The surface that this nanobody covers on its target, a DUF488 domain-containing protein, is mostly helical, with a few loop residues alongside, and it mixes charged side chains with aliphatic ones. All structures and binding effects described here, however plausible, are computed predictions rather than measurements.

Target sequence: MDDAVRVRRVYDPPEEVDGTRVLVDRLWPRGISKERAAVDVWAKDVTPSKELRSWYHQDPEGRHDGFVDRYRTELGDPAHTRAVDELAGLLGAGGPVTLVTAVKDVADSHVPVLVDHLEHLARRR

Starting nanobody sequence: QVQLQESGGGLVQPGGSLRLSCAASGFTISDAYMSWVRQAPGEGREWVSYISLVMLITYYARSVKGRFTIARDNVKNTLYLLMDSLKSDDTAVYYCARLARPYPEWSNVDHWGQGTQVTVSS

Here is the predicted structure of the unmutated complex.
């Protein structure tokens, strides 16, 4: 895969180089309209399950490594696979794609796990 | 038995509009990755549009973006291509195609329709 997946916060002003803007949060971000966010695709079904989010929320500091492992597993399950494959297909179509999220600390969120998974699929065999 | 039947083609003037239909039988269109492909006389096949299954991601060839719209009608089990602002370069046979995987690659097409002719002539 020659193109890196871009990641930005949904609150950052849209840029022409963003291309297709894909929201990778389960819930719509607070305080921003669809027009201002310029979201082209809302990829709810690639996000961590409600069950996983609830489990993680009970102890984020103690459960982060477990969250990463469980989310990585979820990305391969029947509930996520089709949406993940569709997003990977969009990335392979050759236009620029930017994942956007409302999460404040992107590095400690679900997003790096998703990006790593998508890049793995793009390098498949 | 899976079948795809296109209709709605015809002769139209530049700037005109057409709606192509692709009636699906033997499968549920809401369970499938669907696309439109065209082939002009003496040319290779060209992907026109694609629509995904779960997230409803759409793709359009650069030459048709903003003029063409792909849509599914799950009640009628039918795929549509709404074509506006038609140009002579849009003249082609248009095919409905089902994809086994969620990206437009020729090896992923598992069923083709018979095609419907669109002719844009001044």
């Amino acid at each position: 895969m020659d193109d890196a997946v871009r990641v930005r916060r949904v609150y950052d002003p849209p840029e022409e180089v963003d291309g297709t803007r894909v929201l990778v949060d389960r819930l719509w971000p607070r305080g921003i309209s669809k027009e201002r966010a310029a979201v082209d695709v809302w990829a709810k079904d690639v996000t961590p399950s409600k069950e996983l989010r609830s489990w993680y929320h009970q102890d984020p500091e103690g459960r982060h490594d477990g969250f990463v492992d469980r989310y990585r597993t979820e990305l391969g399950d029947p509930a996520h696979t089709r949406a993940v494959d569709e997003l990977a297909g969009l990335l392979g179509a050759g236009g620029p794609v930017t994942l956007v999220t409302a999460v404040k600390d992107v590095a400690d969120s679900h997003v790096p796990v998703l990006v790593d998974h998508l890049e793995h699929l793009a390098r498949r065999r | 038995q899976v079948q795809l039947q296109e209709s709605g083609g015809g002769l139209v003037q530049p700037g005109g509009s057409l709606r192509l239909s692709c009636a699906a039988s033997g499968f549920t269109i809401s369970d499938a990755y669907m696309s439109w492909v065209r082939q002009a006389p003496g040319e290779g096949r060209e992907w026109v549009s694609y629509i995904s299954l779960v997230m409803l991601i759409t793709y359009y060839a650069r030459s048709v973006k903003g003029r063409f719209t792909i849509a599914r009608d799950n009640v009628k089990n039918t795929l549509y291509l709404l074509m506006d602002s038609l140009k002579s370069d849009d003249t082609a046979v248009y095919y409905c195609a089902r994809l086994a995987r969620p990206y437009p690659e020729w090896s992923n097409v598992d069923h083709w329709g018979q095609g419907t002719q669109v002719t844009v002539s001044s």

Residues are numbered sequentially along each chain, not by an antibody scheme. Each mutant is built on and ranked against the current lead, the best design so far. At first this is the starting nanobody, which cannot be placed on the target with confidence.

The Ser52→Arg mutant is predicted to form a looser complex with the target than the current lead does. The substitution replaces a small hydroxyl side chain in the binder's CDR2 with a long, positively charged one. Neither version docks reliably, so crowding by the arginine is only a possible explanation. Ser52 stays.

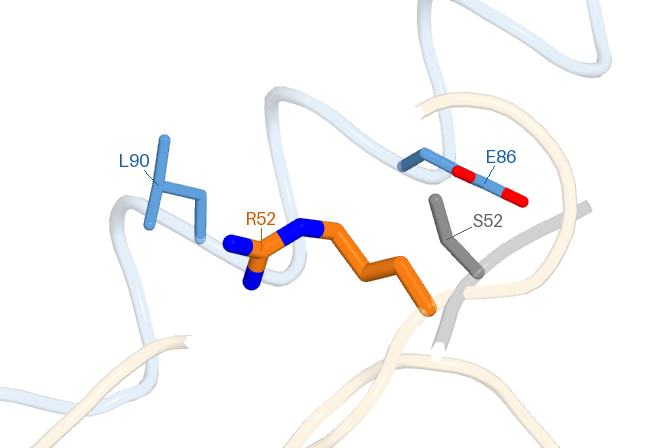
Ser52→Arg, with the old side chain in gray, the new one in orange, and target residues Glu86 and Leu90 in blue. Only one of the repeated predictions is pictured each time, with dashes for its possible hydrogen bonds; the discussion ignores those that don't recur across predictions.

With Tyr33→Asp, predicted binding goes down. This CDR1 position loses a broad aromatic ring and gains a short carboxylate, which is costly to bury. The loss of packing surface may matter, but the binder's placement is uncertain before and after, and no particular contact can be blamed.

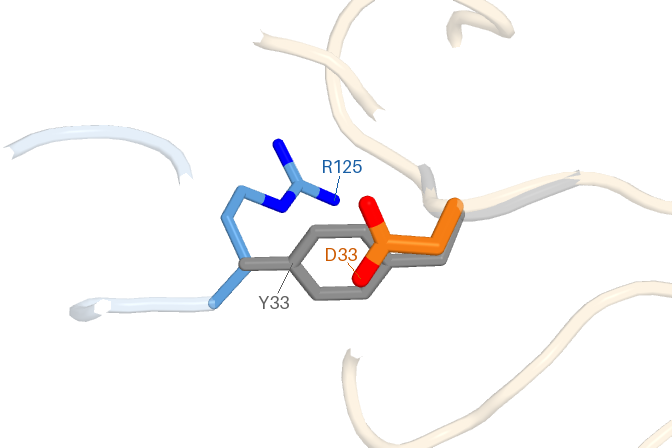
Tyr33→Asp with target residue Arg125, the old binder laid onto the new pose.

Leu53→Lys is likely detrimental to binding, relative to the current lead. It puts a flexible, charged side chain at the start of a hydrophobic run in the binder's CDR2. No dependable contacts are available for either residue, so the cause remains open, and the lysine is not kept.

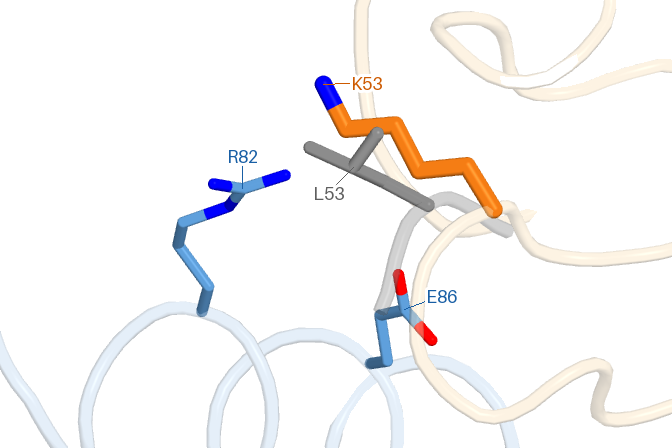
Leu53→Lys, shown with Arg82 and Glu86 of the target.

Once Met55→Arg is introduced, binding is expected to decrease relative to the current lead. Both side chains are long and flexible, but arginine ends in a charged group where methionine has a nonpolar thioether. The middle of CDR2 may tolerate charge poorly, although neither model settles on a binding mode that could confirm it.

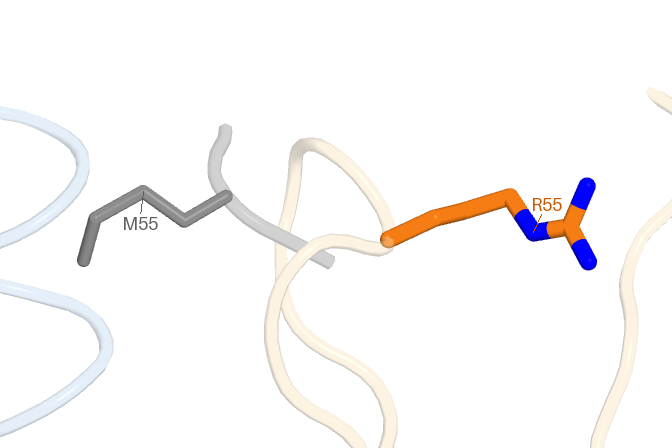
Met55→Arg, with the old binder laid onto the new pose and no target residue close enough to be drawn.

Met55→Lys yields a binder that is predicted to grip the target less firmly than the current lead. Lysine is unbranched and closer to methionine in shape than arginine is, yet it also ranks lower. That suggests a cost to losing nonpolar character at this CDR2 position, though the contacts are again unresolved.

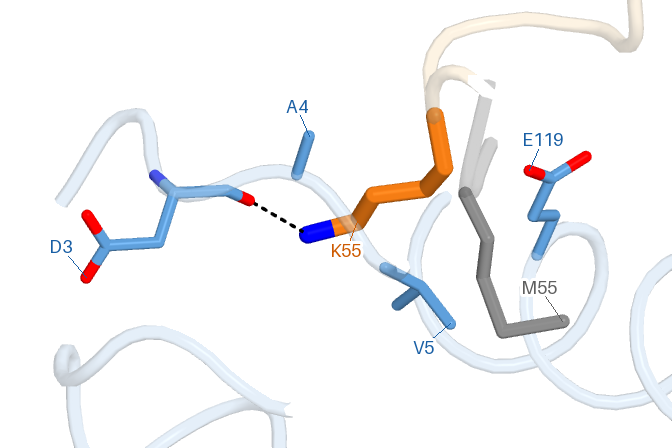
Met55→Lys with target residues Asp3, Ala4, Val5 and Glu119, the old binder superimposed on the new pose.

As far as modelled binding goes, Asp31→Trp is detrimental. The substitution removes a negative charge from the binder's CDR1 and adds the largest aromatic side chain. Tryptophan generally helps when it has a complementary surface to lie against, and here the binder has no well-defined position with or without it. Asp31 is retained.

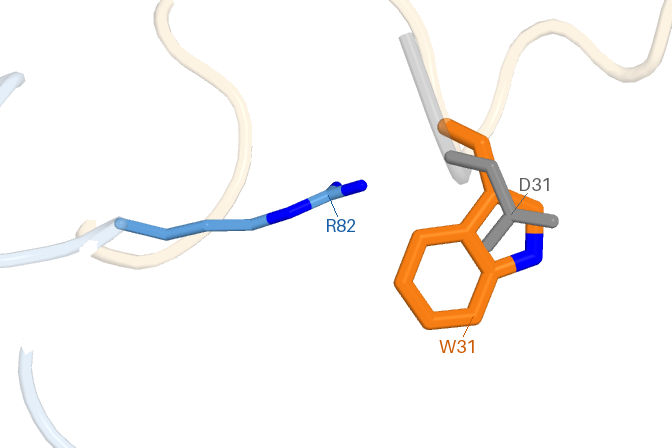
Asp31→Trp, shown with the target's Arg82.

The complex between the target and the Ile57→Leu mutant is computed to be less tight than that of the current lead. The two residues are equal in size and similarly hydrophobic, differing in where the side chain branches. Shape may therefore matter at this CDR2 position, but both poses are too uncertain to show how.

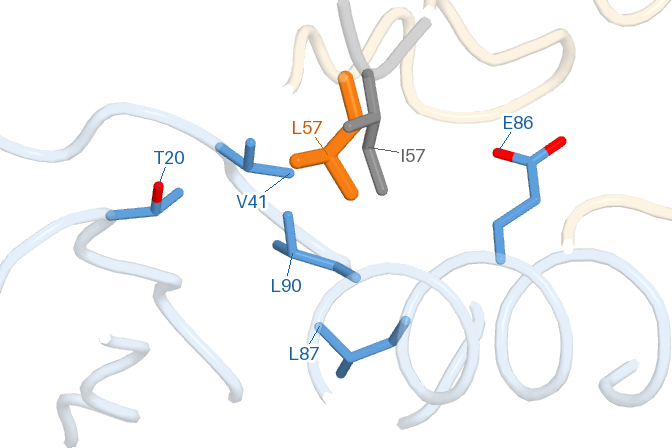
Ile57→Leu with target residues Thr20, Val41, Glu86, Leu87 and Leu90.

For Met55→Gln, computed binding goes down. Glutamine keeps roughly the reach of methionine in CDR2 and carries no charge, but its amide is polar. Taken with arginine and lysine, this suggests that positive charge is not the whole problem. The inference rests on chemistry alone, since neither design has a trustworthy pose.

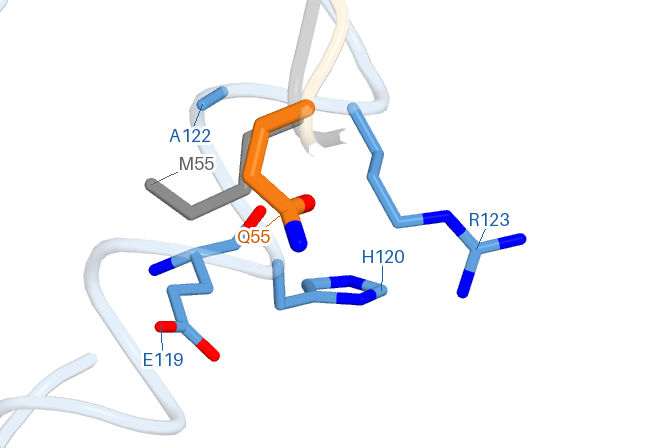
Met55→Gln with target residues Glu119, His120, Ala122 and Arg123, the old binder overlaid on the new pose.

Relative to the current lead, Ser52→Lys is likely to harm binding. Like arginine at the same CDR2 position, lysine adds both length and positive charge in place of a compact hydroxyl. These two mutants cannot separate size from charge, and the uncertain docking offers no contacts to decide between them.

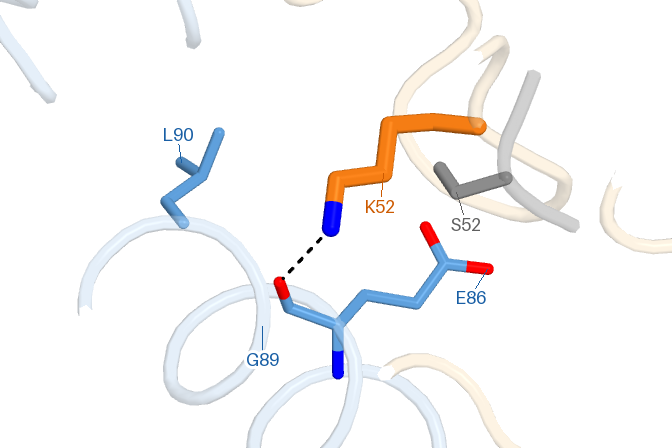
Ser52→Lys, shown with Glu86, Gly89 and Leu90 of the target.

With Met55→Trp in place, binding is expected to fall below that of the current lead. Tryptophan keeps this part of CDR2 largely nonpolar, but replaces a pliable chain with a wide, rigid ring system. Hydrophobicity alone appears insufficient, although no specific clash can be identified without a reliable pose.

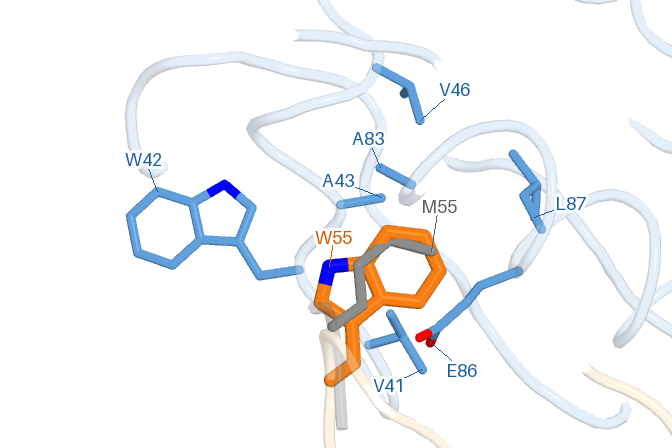
Met55→Trp with target residues Val41, Trp42, Ala43, Val46, Ala83, Glu86 and Leu87.

Val54→Arg gives a binder whose predicted grip on the target is weaker than the current lead's. A compact, branched side chain in CDR2 becomes long and cationic. The result resembles those for positive charges at binder positions 53 and 55, but the interface is undefined in both models and does not explain it.

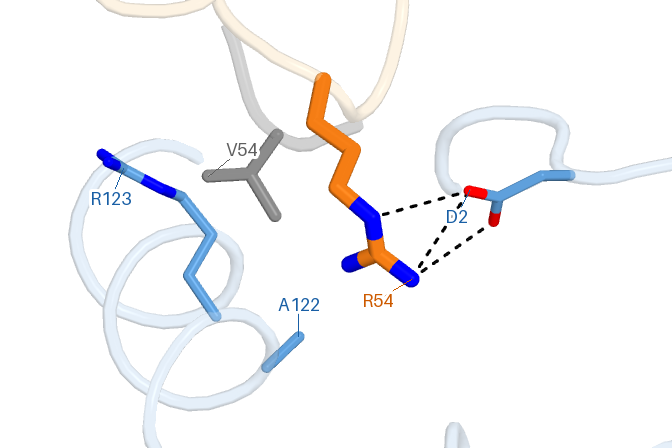
Val54→Arg with target residues Asp2, Ala122 and Arg123, the old binder laid onto the new pose.

In terms of predicted binding, Met55→Val is unfavorable. Valine is nonpolar, but it is shorter than methionine and branches next to the backbone. Charged, polar, bulky and short replacements all rank lower, so this CDR2 position may need length, flexibility and hydrophobicity together. There are no firm contacts to test that reading, and Met55 stays.

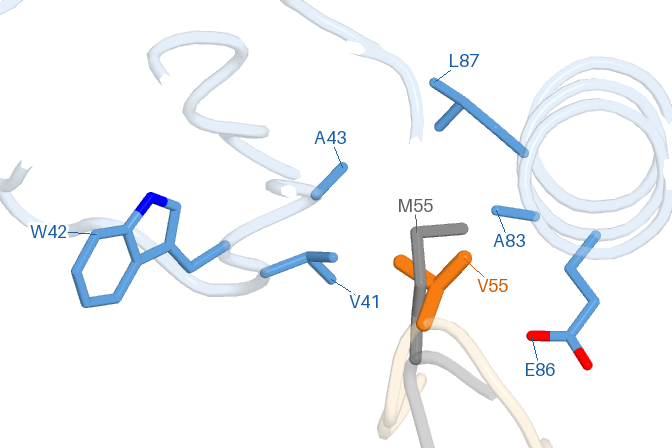
Met55→Val, shown with target residues Val41, Trp42, Ala43, Ala83, Glu86 and Leu87.

The target is predicted to bind the Tyr33→Trp mutant less tightly than it binds the current lead. The CDR1 side chain remains aromatic, but it grows and trades its hydroxyl for a ring NH. An aromatic ring as such does not seem to be enough, though neither binder is placed securely enough to say what is lost.

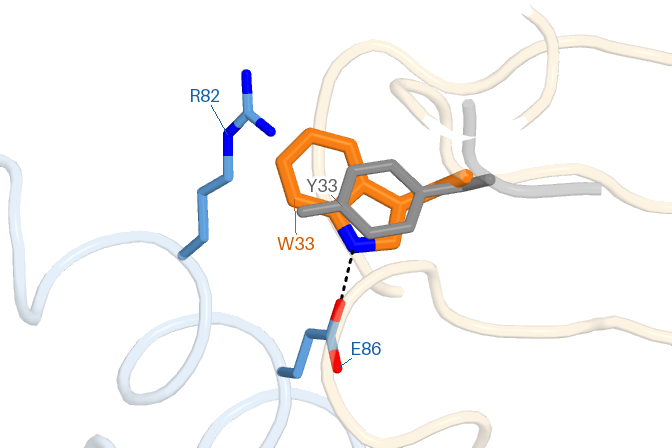
Tyr33→Trp with the target's Arg82 and Glu86.

With Tyr33→Phe, modelled binding drops. This substitution removes only the hydroxyl from the CDR1 tyrosine. Since aspartate and tryptophan also rank lower, the position may favor the combination of a single ring and a polar tip. The poses remain too doubtful to assign that tip a partner, and the starting nanobody is still the current lead.

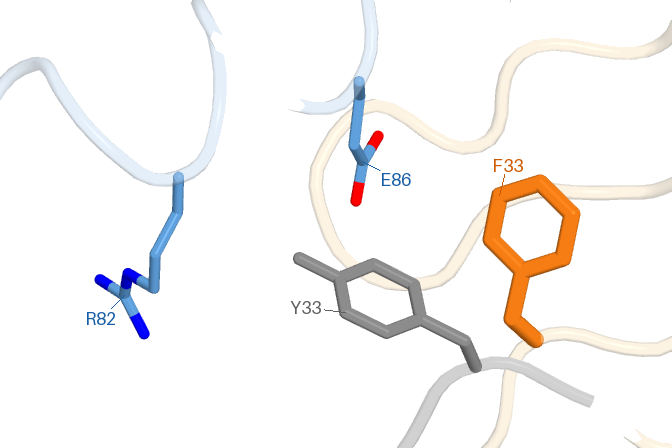
Tyr33→Phe, shown with target residues Arg82 and Glu86.

Leu53→Val is likely to be highly beneficial for binding, relative to the current lead. With leucine, the binder has no dependable placement. With valine it takes up a defined pose, in which this CDR2 residue rests against the target's Arg82 and makes a backbone hydrogen bond to the target's Glu86, both on a helix.

Valine is shorter than either leucine or lysine, and its branching restricts the backbone. It may let the loop approach the helix closely and hold a shape suited to the hydrogen bond, though there are no earlier contacts to compare. Val53 is carried forward in the new lead.

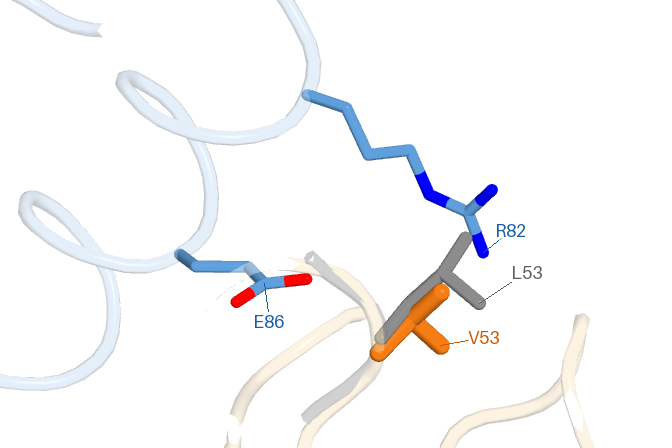
Leu53→Val with Arg82 and Glu86 of the target.

Once Tyr59→Ile is added, binding is expected to increase relative to the current lead. The tyrosine, at the far end of CDR2, makes no consistent contact with the target, whereas isoleucine packs against the target's Leu90. A branched aliphatic side chain is a natural partner for a leucine on a helix, and burying the two nonpolar surfaces together plausibly accounts for the gain. The lead now carries Val53 and Ile59.

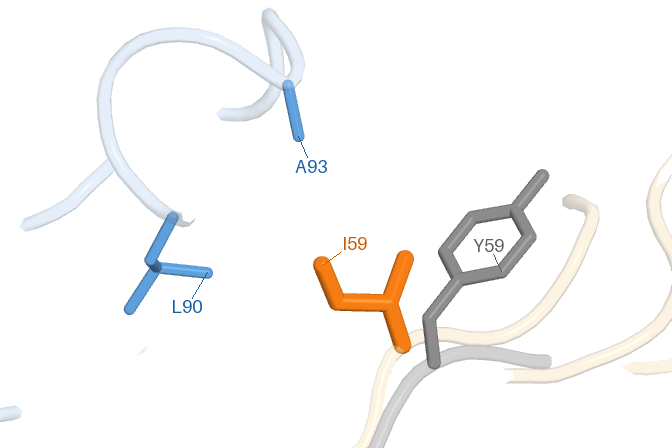
Tyr59→Ile, shown with target residues Leu90 and Ala93.

Pro104→Ile yields a binder that is predicted to grip the target more firmly than the current lead. The proline in CDR3 has no lasting contact with the target, and the isoleucine only grazes the target's Ala93. Next door, however, the binder's Tyr103 gains packing against the target's Ala88.

Such a light touch by Ile104 seems unlikely to explain the improvement alone. Proline constrains the backbone, so replacing it may allow CDR3 to settle with Tyr103 better placed on the helix. Ile104 joins Val53 and Ile59 in the lead.

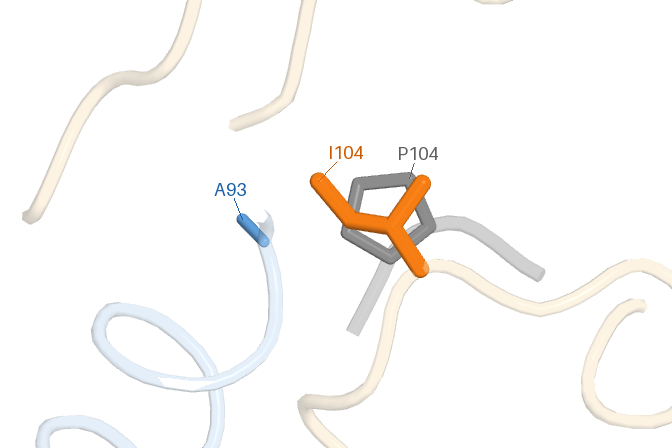
Pro104→Ile with the target's Ala93.

As far as predicted binding goes, Ser52→Asn is strongly detrimental. Serine at this CDR2 position hydrogen-bonds to the target's Glu86 and lies against it, and asparagine does both as well. The difference appears elsewhere in the loop, where the binder's Ile57 loses its packing against Glu86.

The larger amide may disturb the fit of CDR2 around the glutamate even while keeping its own hydrogen bond. A limit on size would also agree with the lower ranks of arginine and lysine here, although those mutants are built on the starting sequence. Ser52 is kept.

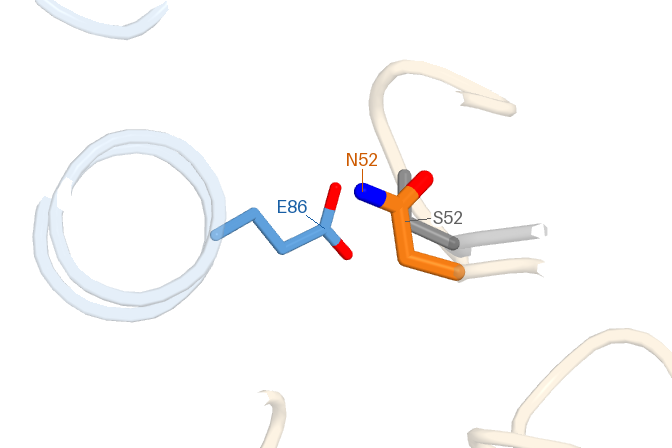
Ser52→Asn, shown with target residue Glu86.

The best design of the series combines Leu53→Val, Tyr59→Ile and Pro104→Ile. It ranks far above the starting nanobody in predicted binding, and its interface is modelled with confidence.

Final nanobody sequence: QVQLQESGGGLVQPGGSLRLSCAASGFTISDAYMSWVRQAPGEGREWVSYISVVMLITIYARSVKGRFTIARDNVKNTLYLLMDSLKSDDTAVYYCARLARPYIEWSNVDHWGQGTQVTVSS

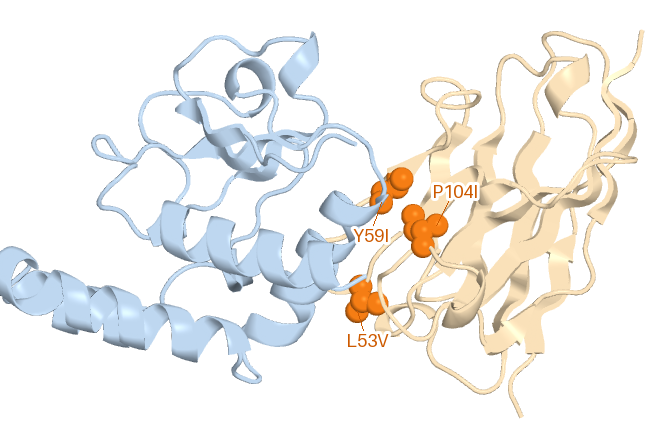
The whole final complex, with the target in pale blue, the binder in pale orange and the side chains that differ from the start as orange spheres.

The predictions favor, above all, a binder that fits closely around the target's Glu86. In CDR2, Ser52 hydrogen-bonds to this glutamate, and Val53, Val54 and Met55 make backbone hydrogen bonds to it. Tyr33 from CDR1 also lies against it, as does Pro102 from CDR3, which reaches the target's Asp85 too. The preferred side chains are a small hydroxyl at binder position 52, compact valines at 53 and 54, and tyrosine at 33. In the final complex it is Val54 that packs against the target's Arg82, which supports the idea that Val53 serves mainly to shape the loop.

Beside the glutamate, the models favor aliphatic side chains over the target's nonpolar patch. The binder's Met55 lies against target residues Val41, Ala43, Ala83, Glu86 and Leu87, a setting that appears to suit a long, flexible, nonpolar chain. The binder's Ile57 covers the target's Val41, Glu86 and Leu90, and Ile59 extends the packing over Leu90. In CDR3, isoleucine is preferred to proline at position 104. On either side of it, Tyr103 rests on the target's Ala88, Gly89 and Arg125, and Glu105 forms a salt bridge with that arginine. An aromatic residue and an acidic one therefore look well suited there, though neither position is varied in this series.

The predictions disfavor larger side chains at binder position 52, positive charge at positions 52 to 55, tryptophan at 31, and every replacement tried for Tyr33 or Met55. Even the conservative Ile57→Leu ranks lower. Apart from Ser52→Asn, these comparisons come from binders with uncertain placement, so they say more about which substitutions to avoid than about why.